# Nanobody substitutions against a NusB/RsmB/TIM44 domain-containing protein

A binder at this site had to cover exposed hydrophobic side chains while accommodating the acidic and hydroxyl groups between them. The largely helical surface belonged to a NusB/RsmB/TIM44 domain-containing protein, or possibly one domain of it, from an Alphaproteobacteria bacterium. All structures and binding effects described here were computed, and none were measured.

Target sequence: MIDNIRHKSIRKKTASRIAAIQILYLHQFNDQPLFESISTYELHYKKFLLEKLDIKELDTNLLSDLLENFNKNTDAYDTIIEKNLSKDWKIGRLGKNELNILRLSIFELKFFKKFDKKTIINEYVSLFNNFCGEPDFANGFLNNVLKSE

Starting nanobody (VHH): QVQLQESGGGLVQAGESLRLSCAASGGTSSIRIMGWFRQAPGKEREFVASIGVRTGETYAMDFVKGRFTISRDNSKNTLYLQMNSLKPEDTAVYYCAASKFYSFGFFEEKYDYWGQGTQVTVSS

Predicted starting complex, target first:
Amino acid sequence: MIDNIRHKSIRKKTASRIAAIQILYLHQFNDQPLFESISTYELHYKKFLLEKLDIKELDTNLLSDLLENFNKNTDAYDTIIEKNLSKDWKIGRLGKNELNILRLSIFELKFFKKFDKKTIINEYVSLFNNFCGEPDFANGFLNNVLKSE
Amino acid sequence: QVQLQESGGGLVQAGESLRLSCAASGGTSSIRIMGWFRQAPGKEREFVASIGVRTGETYAMDFVKGRFTISRDNSKNTLYLQMNSLKPEDTAVYYCAASKFYSFGFFEEKYDYWGQGTQVTVSS
């Protein structure tokens, strides 16, 4: 889990990315509409994330952007993911968290384009490591995505 | 500032239909979610249905599922609630609400803007 060594503004954005991953997992794993998963997360889980990161609130605009746009371009995200996976990986073998983290990274790098690309790569490598334990894979994948423009 | 104005309420008999409208104006580009709440006399206000402004994704509570349909006309910034097979227990003041956040929570504190409400009365 990302600790609270960094500036509060950075921690709020990291928190929004973590929340998006966790909400999407709830949505996809449980037989629950996204609407209910957001409500469940707000009621039961968000406070623990905020305490861990020593913040009073996450970046609600960023969280909204991530969630609102997640399903908008899923085919495009998955096409880019398939193109940039190493030959040892198949998109069908990715778990829900792996796939969602890669999808969100593609959204931020190729579609949203609000933050510096190096910052986004560092964030998603760290997130992929924390949720999935494969930082070298994430780093290689995201650098391939940058080169494929 | 965003302003919401409901219309289309009235008195109807059980089994009939009614269509509510909510016109949104004033800085509406910030709105991500629109929804309907209702409040019966002596009860707490309760969530009915919501729609994502840019996604068109909808959610409705089980007690109205299959009877009420939420929709939106993006060109007119107008939210609709089509209410079919109305029952006396649907009698309430219906409120239009909007949120700046893509959070479909049924918690009313997630909604930043509210209309004045429109009365729907369903007689048996």

Numbering runs sequentially along each chain, without an antibody scheme. Every substitution was in the nanobody. Each trial was made from, and compared with, the best design so far, and its substitutions were carried forward only where stated.

## 1. Arg32 and Tyr102

This trial put serine in place of Arg32 (CDR1) and tryptophan in place of Tyr102 (CDR3). The arginine had formed salt bridges with target Asp65 and Glu68, while the tyrosine lay against Ser64, Leu67 and Glu68. The pair was computed to be highly unfavorable. No reliable pose emerged, and either the lost charge or the larger ring could have been responsible.

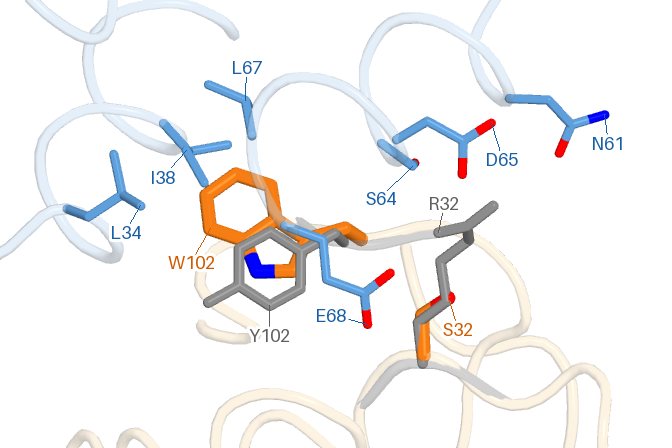
Serine at 32 and tryptophan at 102, overlaid on the earlier pose near target Ser64, Asp65 and Glu68, with old side chains gray, new ones orange and target residues blue. In every panel, a dashed line is a polar contact in that particular model; a bond that most other predictions lack is treated as absent in the text.

## 2. Glu57 and Phe104

Leucine went in place of both Glu57 (CDR2), which grazed target Leu34 and Phe35, and Phe104 (CDR3), which grazed Phe35, Ile38 and Ser39. The modelled interface deteriorated. The variant's placement was uncertain, and such faint contacts offered no explanation.

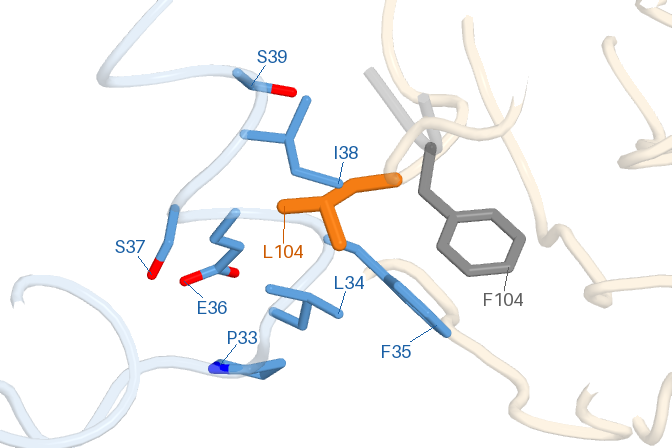
Leucine at 104, overlaid on the earlier pose near target Phe35, Ile38 and Ser39.

## 3. Phe104

Histidine was tried in place of Phe104, at the edge of target Phe35, Ile38 and Ser39. This was predicted to be beneficial, and it was kept. His104 only brushed Phe35 and Ile38, leaving the gain unexplained, although a smaller, polar ring may have suited a partly exposed position.

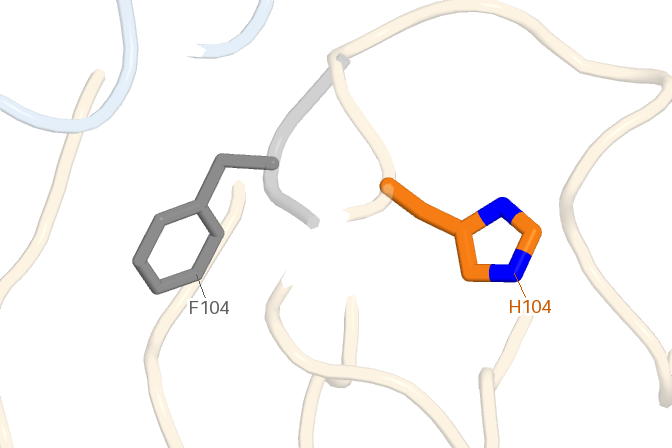
Histidine at 104, with the old binder overlaid on the new pose and no target residue close enough to draw.

## 4. Ser50 and Phe101

Aspartate in place of Ser50 (CDR2) was combined with leucine in place of Phe101 (CDR3). The old residues rested on target Phe35 and Thr60, respectively. Binding was predicted to weaken sharply, and no dependable pose remained. Burying a carboxylate against Phe35 could have been costly, but the leucine's effect was not separated.

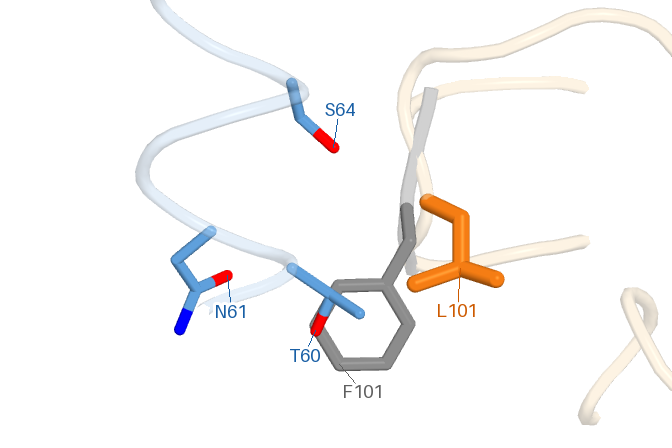
Leucine at 101, overlaid on the earlier pose near target Thr60, Asn61 and Ser64.

## 5. Gly105

Serine went in place of Gly105, a CDR3 residue that skimmed target Phe35, Ile38 and Ser39. The substitution was predicted to be strongly deleterious. The complex could not be placed with confidence, suggesting that the loop needed glycine's small size or backbone freedom.

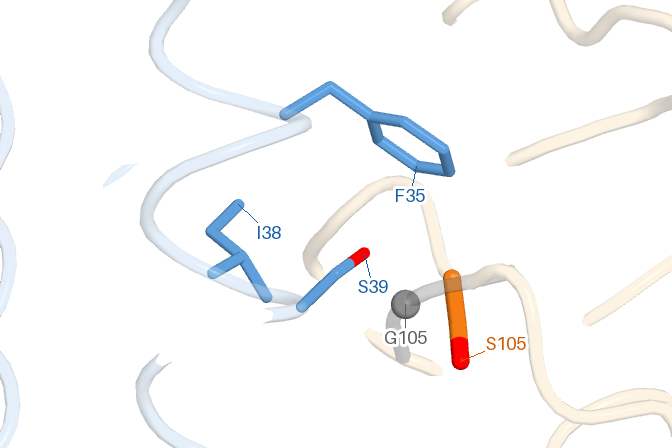
Serine at 105, overlaid on the earlier pose near target Phe35, Ile38 and Ser39.

## 6. Arg32

This trial used lysine in place of Arg32, which paired with target Asp65 and Glu68 and lay against Ser64 and Glu68. The result was computed to be very unfavorable, with no trustworthy pose. Positive charge alone was apparently insufficient, perhaps because arginine's broad guanidinium group could span the carboxylates better than an amine.

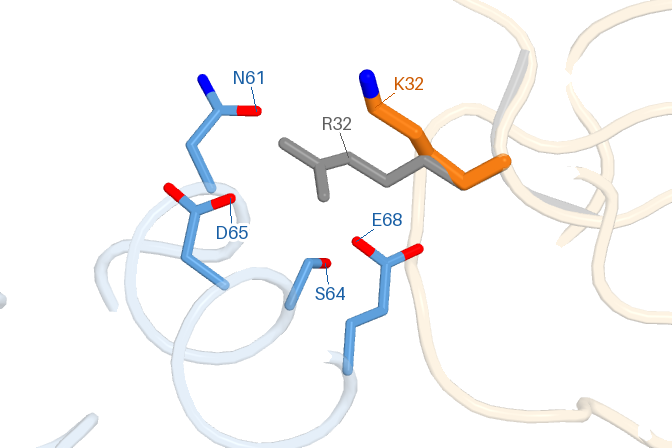
Lysine at 32, overlaid on the earlier pose near target Asp65 and Glu68.

## 7. Ser103 and Gly105

CDR3 received methionine in place of Ser103, which touched target Leu63, and arginine in place of Gly105, beside Phe35, Ile38 and Ser39. The modelled interface deteriorated severely. No pose was convincing; either longer side chain might have crowded the loop.

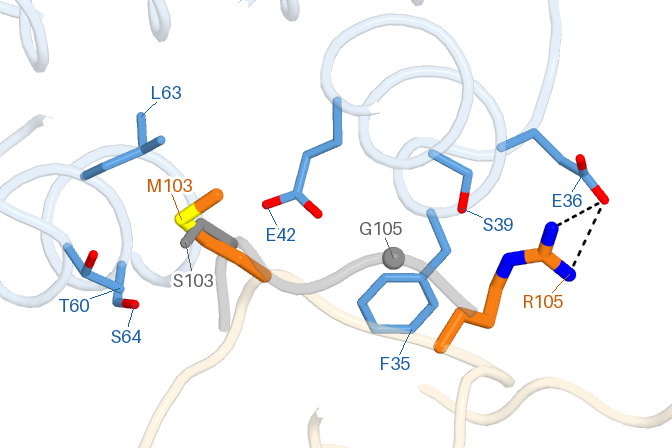
Methionine at 103 and arginine at 105, with target Phe35, Ser39, Glu42 and Leu63.

## 8. Ser50 and Tyr59

CDR2 received valine in place of Ser50, which met target Phe35, and phenylalanine in place of Tyr59, which covered Pro33 and Phe35. Together they were predicted to strengthen binding greatly, and both were carried forward.

Val50 touched target Phe35, and Phe59 touched Phe35 and Glu36. The nanobody's His104 also settled against Ile38 and Ser39 and hydrogen-bonded to Glu42. This resettling may have mattered, but neither substitution could be credited alone.

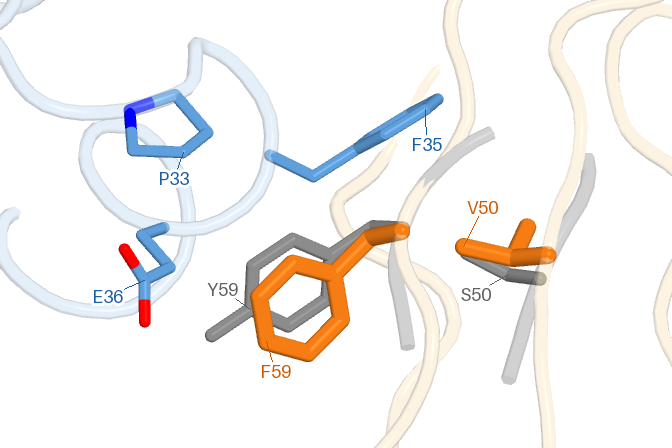
Valine at 50 and phenylalanine at 59, with target Pro33, Phe35 and Glu36.

## 9. Phe59 and Phe101

Tyrosine went in place of both Phe59, on target Phe35 and Glu36, and Phe101, on Thr60. The pair was predicted to be neutral and was not kept. Tyr59 additionally reached target Pro33, and Tyr101 reached Asn61. The hydroxyls seemed tolerable, which cast doubt on hydroxyl removal at 59 as the sole source of the preceding gain.

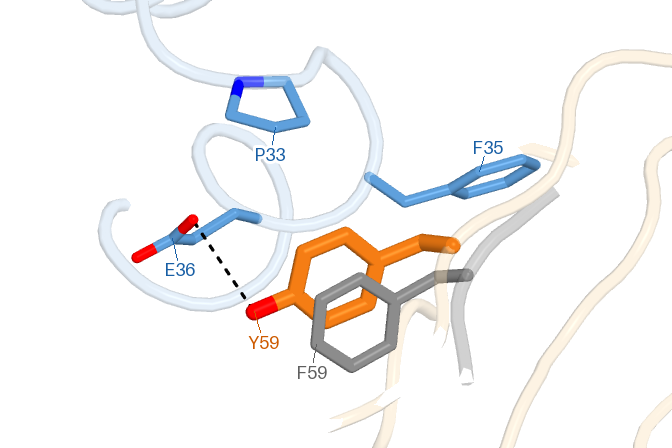
Tyrosine at 59, with target Pro33, Phe35 and Glu36.

## 10. Gly52 and Tyr102

Proline in place of Gly52 (CDR2) accompanied valine in place of Tyr102. The glycine lightly touched target Phe35; the tyrosine contacted Leu34, Phe35, Ile38, Ser64, Leu67 and Glu68. This was computed to be highly unfavorable, and the pose became uncertain. Valine probably could not fill the ring's space, though proline might also have distorted CDR2.

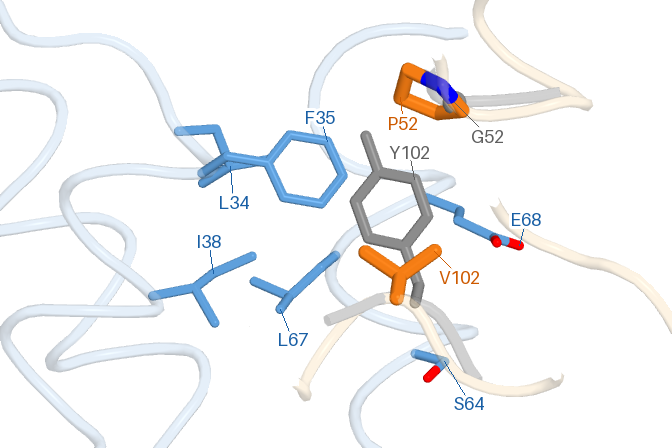
Proline at 52 and valine at 102, with target Phe35, Ile38, Leu67 and Glu68.

## 11. Lys110

Isoleucine was tried in place of Lys110, the CDR3 residue that formed a salt bridge with target Glu42. Predicted binding weakened greatly. Ile110 made no lasting contact, probably leaving the carboxylate without its charged partner.

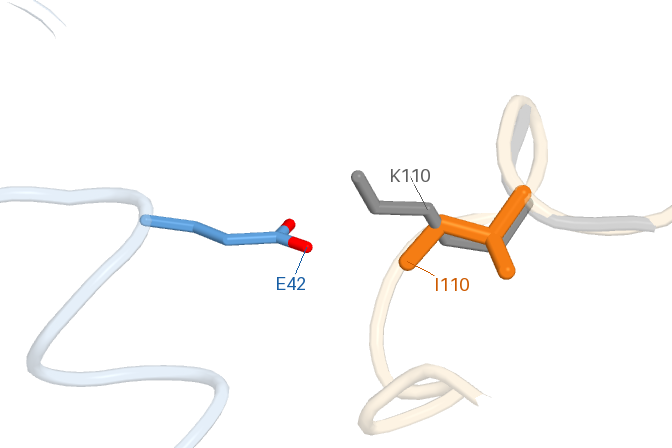
Isoleucine at 110, with target Glu42.

## 12. Phe107

Isoleucine went in place of Phe107, a CDR3 residue that by then had no persistent target contact. The modelled interface improved, and the substitution was retained. Ile107 nestled against target Ser39, Glu42 and Leu43, although the nanobody's His104 lost its hydrogen bond to Glu42. The compact, branched side chain probably fitted the helix better than a flat ring.

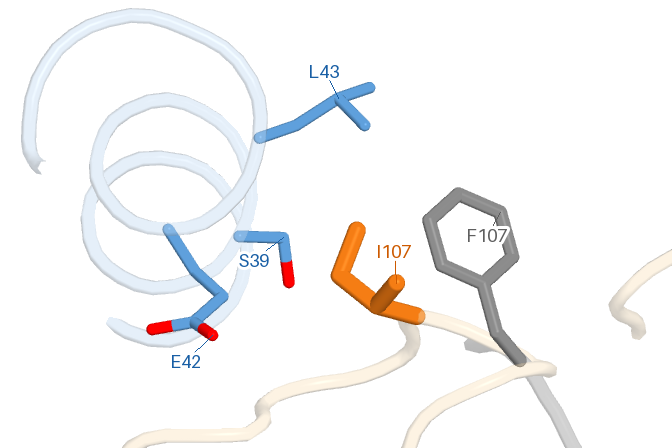
Isoleucine at 107, with target Ser39, Glu42 and Leu43.

## 13. Ser103 and Lys110

Tyrosine was put in place of both Ser103, which touched target Leu63 and hydrogen-bonded to Ser64, and Lys110, which paired with Glu42. The combination was predicted to be strongly deleterious. Tyr103 reached target Ile23, Ile38, Glu42 and Leu63, and both tyrosines hydrogen-bonded to Glu42. These contacts apparently did not make up for losing the salt bridge and the Ser64 bonds.

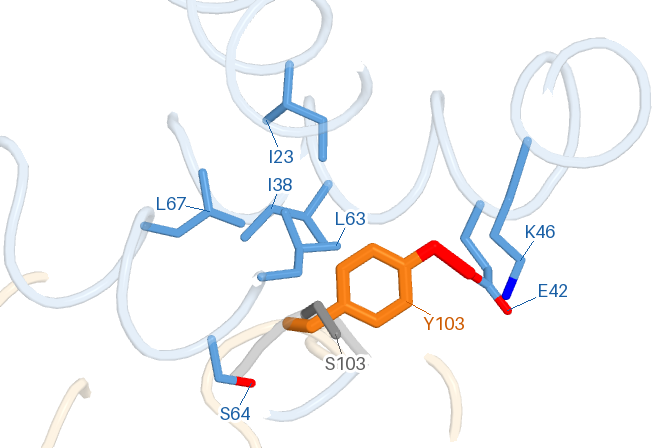
Tyrosine at 103, with target Ile23, Ile38, Glu42, Leu63 and Ser64.

## 14. Val50 and Thr58

Serine went in place of Val50, which rested on target Phe35, and of Thr58 (CDR2), which only skimmed it. The pair was computed to be favorable and was carried forward. Ser50 still touched Phe35, while Ser58 had no stable contact. The nanobody's Arg54 gained a salt bridge with target Asp65, and His104 met Thr60, so the benefit may have been indirect. Valine at 50 was evidently dispensable.

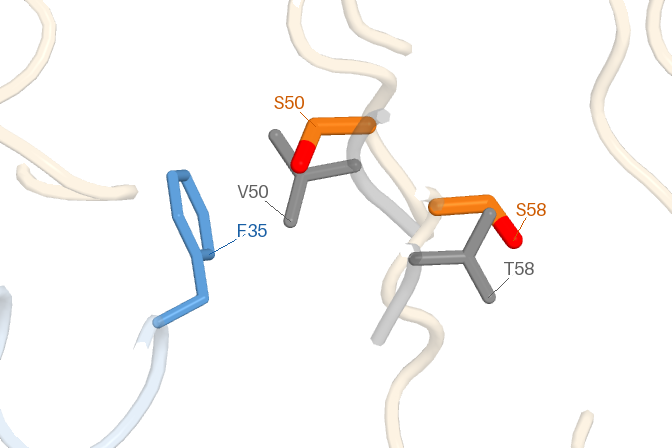
Serine at 50 and 58, with target Phe35.

## 15. Phe59 and Phe106

This trial paired tryptophan in place of Phe59 with valine in place of Phe106 (CDR3). Phe59 covered target Pro33, Phe35 and Glu36, while Phe106 lay on Phe35 and Ser39. The modelled interface deteriorated sharply.

Trp59 kept the same partners. Val106 preserved a backbone hydrogen bond to target Ser39 but no longer packed against it, and the nanobody's Ser50 left Phe35. Either size change could have disturbed the fit.

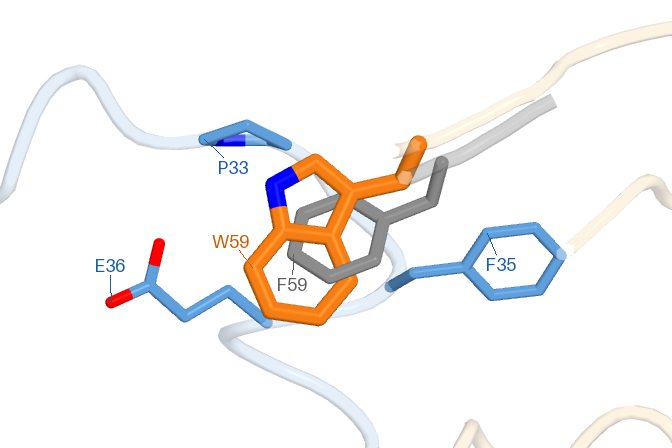
Tryptophan at 59, with target Pro33, Phe35 and Glu36.

## 16. Tyr102 and Tyr111

CDR3 received arginine in place of Tyr102, which contacted target Phe35, Ile38, Ser64, Leu67 and Glu68, and isoleucine in place of Tyr111, which grazed Phe35. Binding was predicted to weaken drastically, and no credible pose was found. Arginine may have suited the hydrophobic neighbors poorly, though its effect was not isolated.

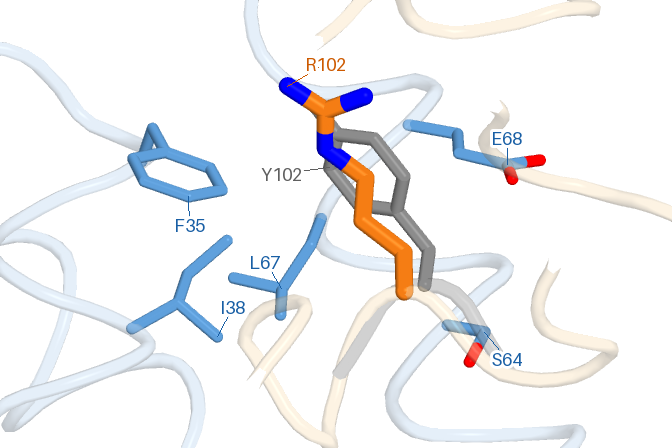
Arginine at 102, with target Phe35, Ile38, Leu67 and Glu68.

## 17. Ile33 and Phe59

Threonine in place of Ile33 (CDR1) came with glycine in place of Phe59. Both old residues lay against target Phe35, and Phe59 also met Pro33 and Glu36. This was computed to be very unfavorable. Thr33 lost steady contact, Gly59 merely brushed Phe35, and the nanobody's Ser50 and Tyr102 also left that ring. Uncovering Phe35 was the likely cost.

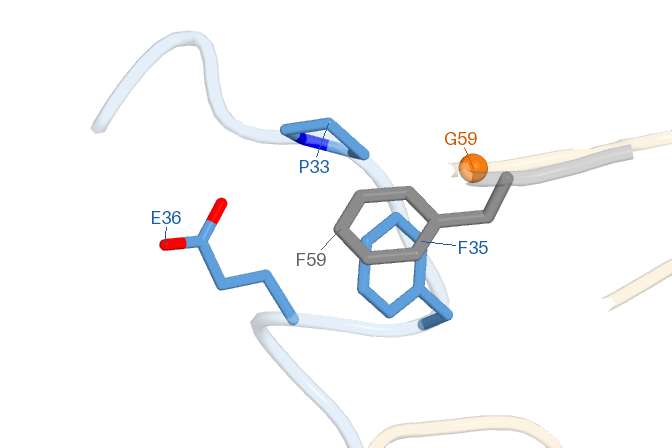
Glycine at 59, with target Pro33, Phe35 and Glu36.

## 18. Ser103

Tyrosine alone went in place of Ser103, which touched target Leu63 and hydrogen-bonded to Ser64 through backbone and side chain. It was predicted to be severely deleterious, with no reliable pose. The bulky ring thus appeared ill-suited even with the nanobody's Lys110 intact.

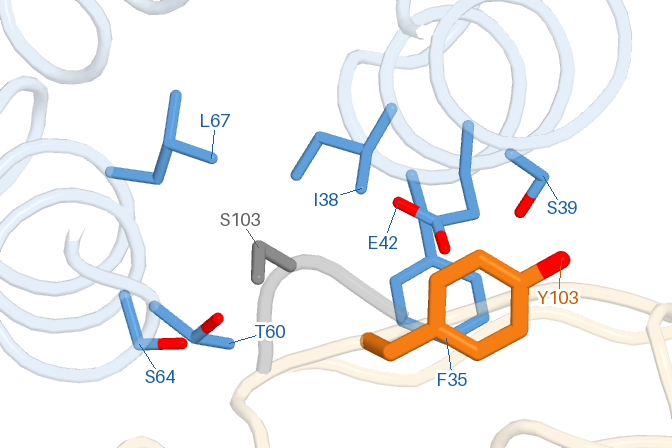
Tyrosine at 103, overlaid on the earlier pose near target Ile38, Glu42 and Ser64.

## What the target wants from a binder

The overall best design came from trial 14 and differed from the start by Ser58, Phe59, His104 and Ile107. It had a confidently modelled interface and was predicted to bind far more strongly than the starting nanobody.

Final sequence: QVQLQESGGGLVQAGESLRLSCAASGGTSSIRIMGWFRQAPGKEREFVASIGVRTGESFAMDFVKGRFTISRDNSKNTLYLQMNSLKPEDTAVYYCAASKFYSHGFIEEKYDYWGQGTQVTVSS

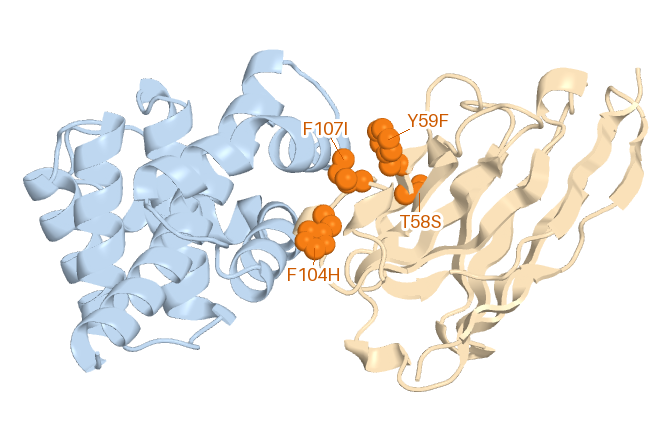
The final complex, with the target pale blue, the nanobody pale orange and side chains differing from the start as orange spheres.

The predictions favored positive partners for the target's acids: nanobody Arg32 and Arg54 at Asp65 and Glu68, and Lys110 at Glu42. They also favored enclosing target Phe35 with Ile33, Phe106 and phenylalanine or tyrosine at 59, with Tyr102 extending toward target Ile38 and Leu67, although these positions were changed only in pairs. Elsewhere in CDR3, they preferred serine at 103 for hydrogen bonding to target Ser64, histidine at 104, glycine at 105 and a branched aliphatic side chain at 107 against target Leu43.

The changes they most clearly argued against were lysine at 32, loss of the charge at 110, bulk at 103 and even a small side chain at 105.